# A Helical Minibinder on a Streptomyces XRE Family Regulator

The surface covered by the binder, on an XRE family transcriptional regulator from Streptomyces, was largely helical, with nonpolar patches bordered by charged side chains and short loops. The binder laid three helices and a tail across it. All structures and effects on binding were computed by a predictive model, not measured.

Target sequence: MAAPAFTPDGGSEAPTSPLGALSQLVQDHLDTGISLRRLGERATDPETGESISWQYFQKLVKNPPASPPDPAQMRALAAALGKPYRRIQEAAAKQWLQFEASELAGYDEDVRIIVAHLAGKTASDKRRWRRMIEAEEQAIREVDE

Starting binder, 65 residues: SSIKEALLSLLKRYIEKVKNPFFKRILERMYRVVEKAESEEEVEKAIEYVMDQADFVLTFPEAAA

Predicted starting complex, target first:
């Protein structure tokens, strides 16, 4: 763990709840005086034009979603907070995967294959995803018999 | 068998196969979330959790390389 010991300097004044790393970045920015509405106005992914609402920022600091932001949301967050995409991605990794991004270094091919099998992308892929899961499980059962 | 049972069986195999302790921990968390899901709605949310976690891991160049 590289540097979190001094990171919460501004956040150590927050009264009651420890925030996840991305939530803390948002709170730190709000603590400079910018409003949620202003953050929402800035929160547009320059690659896709997709945006996130001020309510999303409020959720991040008060009751974070169970799912991490997707790449478009992360780019929108980067735009709003004036941070590089990688800073947002690393913070989200700490918050939702509970690991430092450097811990992913050296993933072997088995991990890459497994993660690709479990990846869903969008709701339009759900039926295909379910069929793939069921087919793979069936193949395992046949080997075990 | 149900999609819940198939996913649990598959995750168990993946947990046994993976040697990387950090990724094994991610898979174990997925397993626990799916295992706790009882209603159809809870199973759907657990599936979305698994998909979202895997999608998120793939956003890292280190994992994709």

Each candidate carried two replacements in the parent sequence, the best design up to that point.

## The rim and the central helices

According to the model, Arg13→Tyr with Glu44→Thr likely left binding about the same, and the parent was kept. Tyr13 rested on target Ile140 as arginine had. Thr44 gave up salt bridges to target Lys126 and Arg130, which suggested that these were dispensable or that their loss was offset.

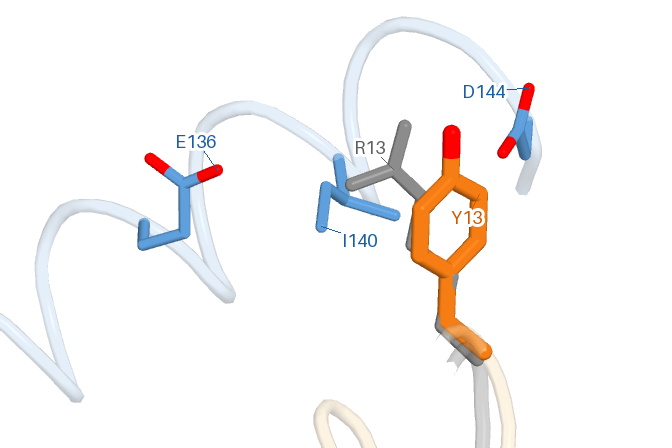
Arg13→Tyr near target Glu136, Ile140 and Asp144, with the old side chain gray, the new one orange and target residues blue. In every panel, a dashed line is a polar contact in that particular model; only those that persist from model to model count as bonds in the text.

Phe23→Trp with Met51→Tyr was predicted to hurt binding and gave no reliable pose. Phe23 had lain against target Val111, Ile114 and Val115, and Met51 against target Gly120 and Trp129. Either site may have lacked room for a bulkier, rigid side chain.

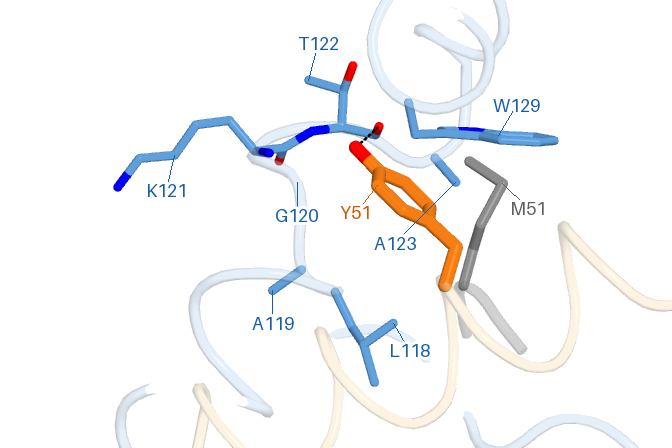
Met51→Tyr beside target residues Leu118 to Ala123 and Trp129.

The computed change in binding for Asn20→Phe with Glu48→Pro was a large decrease, with no dependable placement. Asn20 had only grazed target Tyr107 and Val111, whereas Glu48 had paired with target Lys126. Proline removed that charge and may have distorted the third helix.

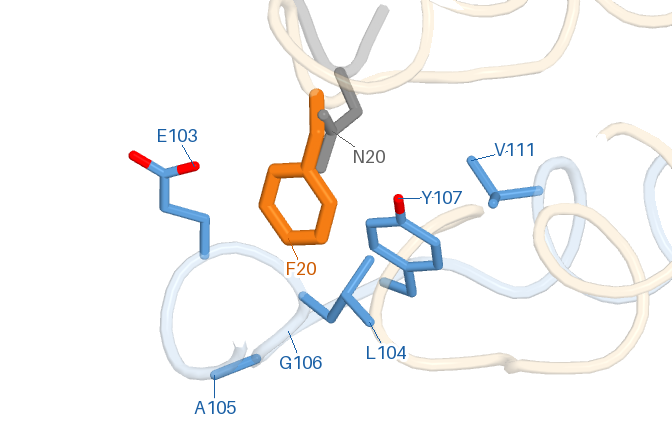
Asn20→Phe, overlaid on the parent's pose, near target Leu104, Tyr107 and Val111.

Incorporating Leu58→Trp and Phe60→Gln was expected to reduce affinity, and the pose became uncertain. Leu58 had touched target Val115, while Phe60 had nestled among target Gln89, Ala93, Ala101 and Leu104. Tryptophan possibly crowded the first site, or glutamine was too polar for the second.

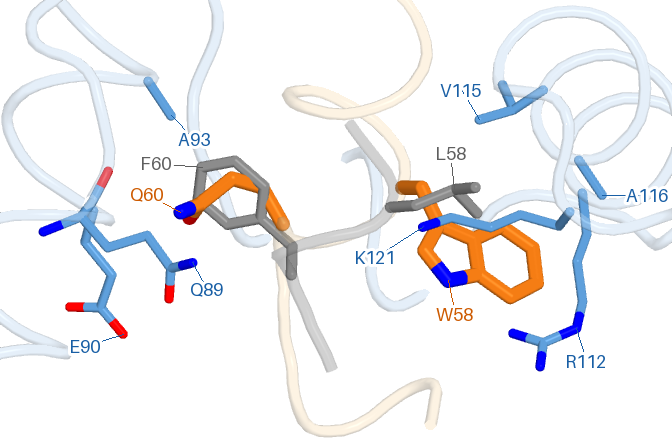
Leu58→Trp and Phe60→Gln among target Gln89, Ala93, Arg112 and Val115.

With Leu7→Phe and Arg29→Glu, predicted affinity was far lower than the parent's, and no convincing complex emerged. Leu7, in the first helix, had fitted against target Trp129 and Ile133, perhaps too snugly for a ring. Glutamate also reversed the charge of the residue that had hydrogen-bonded to target Gln98.

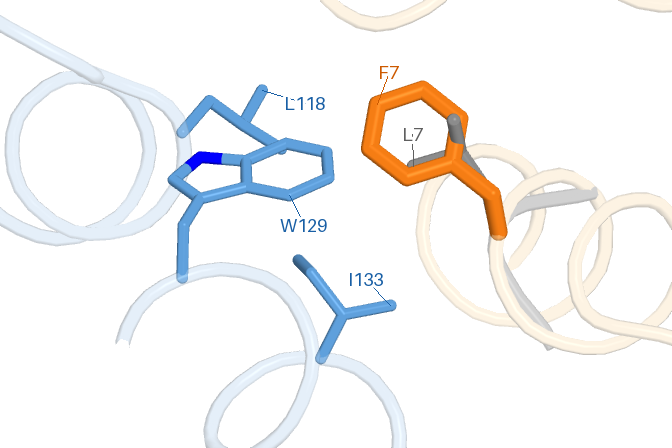
Leu7→Phe, superimposed on the parent's pose, beside target Leu118, Trp129 and Ile133.

The model indicated that Arg29→Ile with Ala54→Val likely diminished binding sharply, leaving the pose unresolved. Isoleucine could not supply the side-chain hydrogen bond to target Gln98. Ala54 had sat against target Leu118 and Ala119, where a branched side chain might have pushed the helices apart.

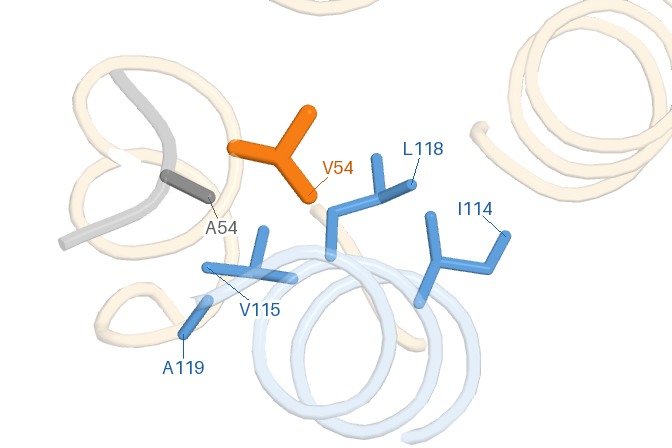
Ala54→Val, overlaid on the parent's pose, facing target Val115, Leu118 and Ala119.

## Polar contacts and neighboring aromatics

Phe22→Lys with Asp52→Ser helped predicted binding, and this candidate became the parent sequence. Lys22, in the second helix, kept the contacts with target Phe99 and Glu103 and added a salt bridge to the latter. Ser52 lost the hydrogen bond to target Ser67 and only brushed that loop. Elsewhere, binder Arg25 reached target Phe99, and binder Glu62 met target Tyr107 and Arg112. The new charge pair was a plausible contributor, though neither replacement was tested alone.

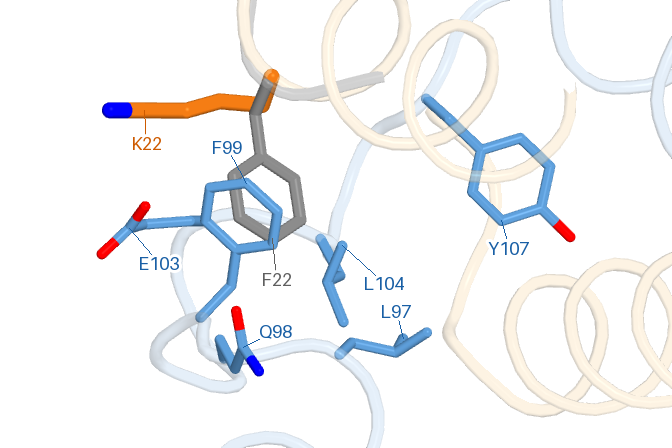
Phe22→Lys beside target Phe99, Glu103 and Leu104.

For Ser9→Ala with Tyr14→Leu, the calculated effect on binding was a steep fall, without a trustworthy pose. Ser9 had hydrogen-bonded to target Glu137, and Tyr14 had covered target Ile114 and Leu118. Losing the hydroxyl or the ring's broad surface could have loosened the first helix.

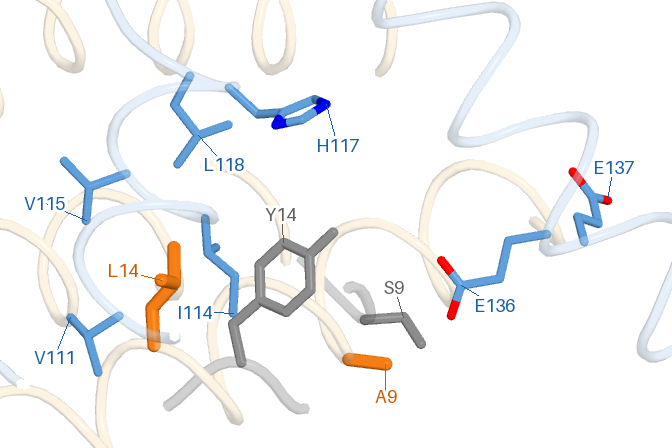
Ser9→Ala and Tyr14→Leu near target Ile114, His117, Leu118 and Glu137.

Introducing Arg29→Ile and Glu48→Lys was predicted to reduce affinity greatly, and the binder found no settled position. The side chain that had bonded to target Gln98 was again gone. Lys48 probably faced repulsion from target Lys126, formerly its position's salt-bridge partner.

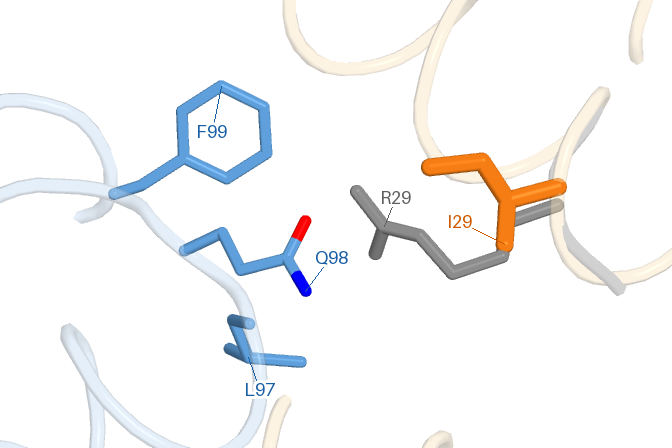
Arg29→Ile, superimposed on the parent's pose, near target Leu97, Gln98 and Phe99.

The candidate bearing Phe23→Ile and Phe56→Ala had far lower modelled affinity than its parent and no reliable pose. Phe23 had contacted target Leu104, Tyr107 and Val111. Phe56 had filled a pocket of target Pro68, Met74, Ala92, Ala93 and Leu97, which alanine would presumably have left mostly empty.

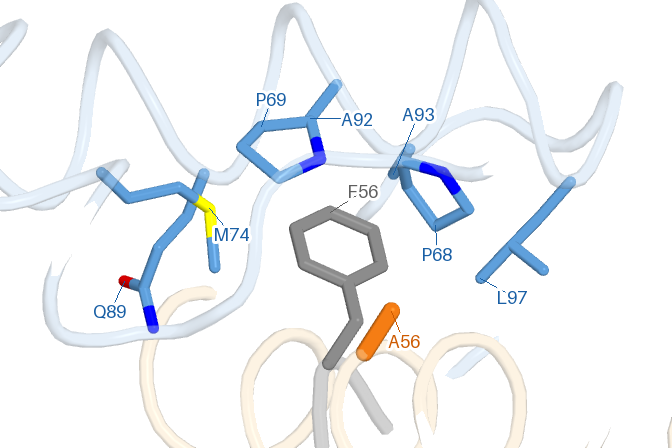
Phe56→Ala amid target Pro68, Met74, Ala92, Ala93 and Leu97.

## The tail and the nonpolar patches

By the model's account, Arg29→Leu with Glu62→Trp likely weakened binding, although a pose persisted. Leu29 made no lasting contact in place of the bond to target Gln98. In the tail, Trp62 exchanged contact with target Tyr107 and a salt bridge to target Arg112 for a glancing touch on target Leu104 and Gly106. Binder Arg25 also left target Phe99. The added nonpolar surface apparently found little to cover.

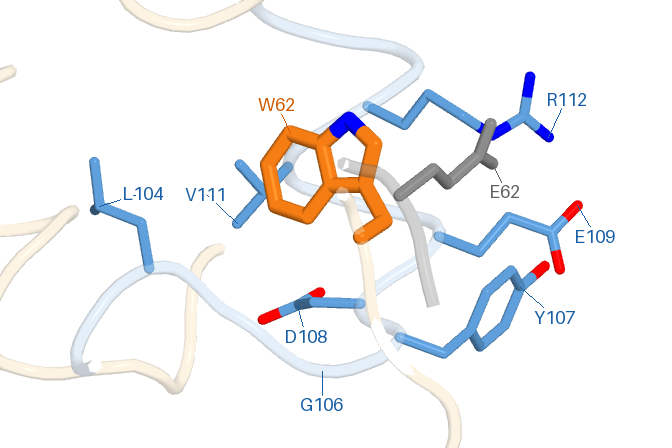
Glu62→Trp near target Leu104, Gly106, Tyr107 and Arg112.

Met51→Gln with Phe60→Arg badly hurt computed binding and left the placement in doubt. Met51 had leaned on target Trp129, and Phe60 had occupied the site around target Ala93, Ala101 and Leu104. Both replacements brought polar groups to largely nonpolar surroundings, probably at the cost of shedding water.

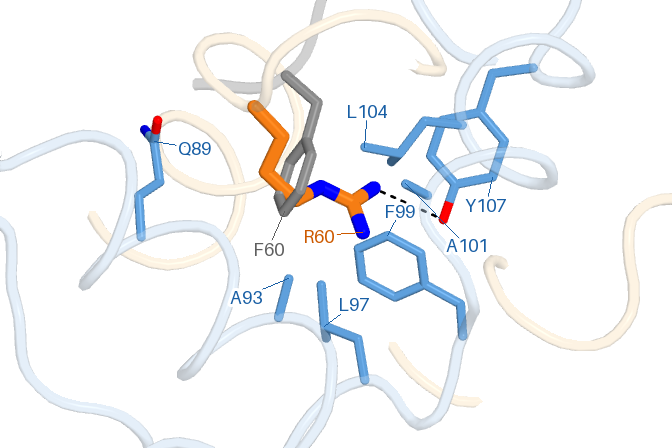
Phe60→Arg among target Gln89, Ala93, Ala101 and Leu104.

The predicted change for Leu11→Phe with Lys17→Leu was a large loss of binding, with no firm pose. Leu11 had rested on target Leu118, while Lys17 had scarcely reached target Ile114. Crowding by the ring was conceivable, but these sparse contacts did not explain so large an effect.

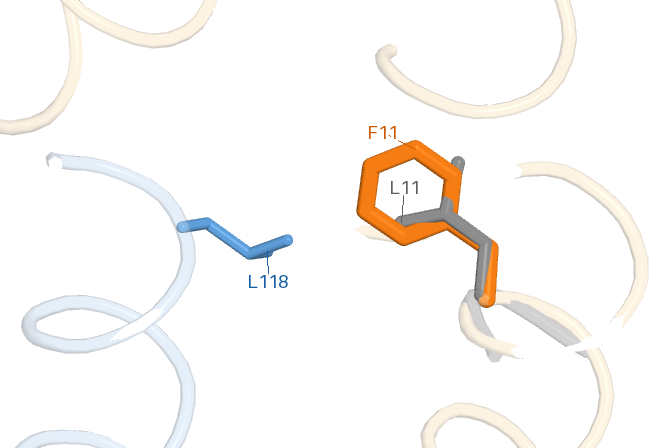
Leu11→Phe, overlaid on the parent's pose, beside target Leu118.

Incorporating Leu7→Lys and Glu62→Gln was expected to lower affinity severely, and no credible complex formed. Lysine put a charge where leucine had met target Trp129 and Ile133, and neutral glutamine could not keep the salt bridge to target Arg112. Together with the earlier phenylalanine, this hinted that position 7 preferred a moderate aliphatic side chain.

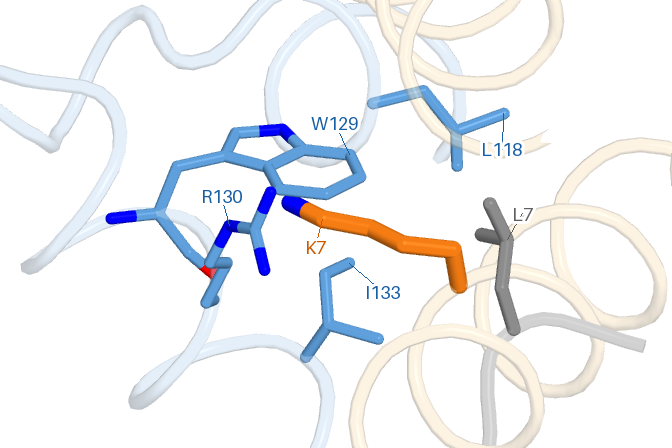
Leu7→Lys, superimposed on the parent's pose, near target Trp129, Arg130 and Ile133.

With Phe56→Arg and Ala63→Arg, predicted affinity fell far below the parent's, and the pose was indeterminate. Ala63 had touched target Gly106 and shared a backbone hydrogen bond with target Tyr107, perhaps leaving little space. Arginine, like alanine before it, seemed a poor match for the nonpolar pocket that had held Phe56.

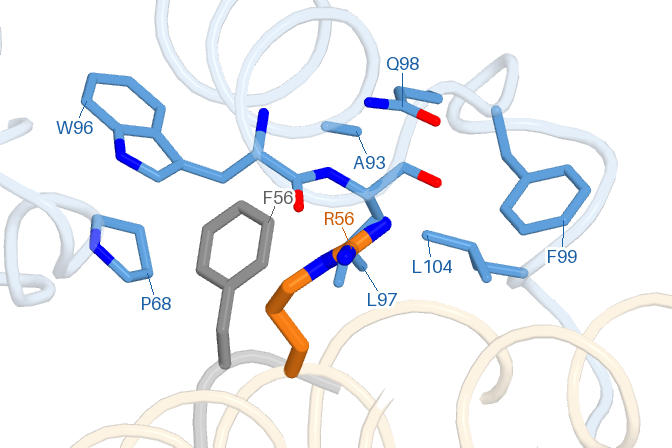
Phe56→Arg, overlaid on the parent's pose, near target Pro68, Ala93, Trp96 and Leu97.

## The Glu103 and Pro68 margins of the target

In the model, Lys22→Arg with Gln53→Met likely enhanced binding greatly, and both were carried forward. Arg22 retained the contact with target Phe99 and the salt bridge to target Glu103. Gln53 had only skimmed target Pro68 and nearby residues, whereas nonpolar Met53 settled against the proline. Binder Tyr49 gained contact with target Ala66, binder Val50 with target Trp129, and binder Glu62 paired with target Arg86, while a few other contacts lapsed. Closer seating of the third helix may have contributed, but the two replacements' shares were not separated.

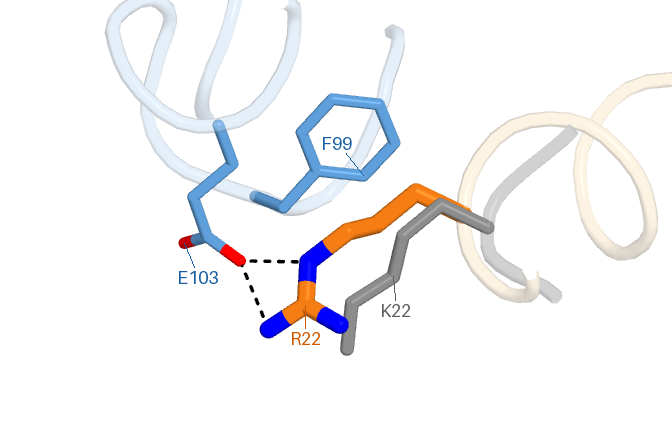
Lys22→Arg beside target Phe99 and Glu103.

## The interface as a whole

The best design carried Phe22→Arg, Asp52→Ser and Gln53→Met. It had a confidently modelled interface and was predicted to bind far better than the starting binder.

Final sequence: SSIKEALLSLLKRYIEKVKNPRFKRILERMYRVVEKAESEEEVEKAIEYVMSMADFVLTFPEAAA

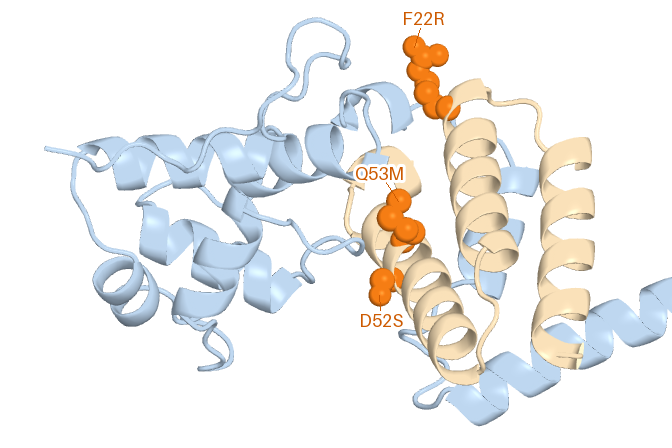
The final complex, with the target pale blue, the binder pale orange and side chains differing from the start as orange spheres.

Because replacements came in pairs, preferences at single positions remained inferences. The predictions favored a nonpolar core on the binder: phenylalanine at 23, 56 and 60, leucine at 7, 11 and 58, methionine at 51, a small alanine at 54, and tyrosine at 14 over target Ile114 and Leu118.

At the margins, they favored a long, positive side chain at 22 facing target Glu103 and methionine at 53 against target Pro68. They also favored keeping Arg29 for target Gln98, Glu48 for target Lys126, and Glu62 near target Arg86 or Arg112. Positions 13 and 44 appeared tolerant. The changes to avoid were enlarging or hollowing out the core, placing polar groups in its pockets, putting proline in the third helix, and setting like charges face to face.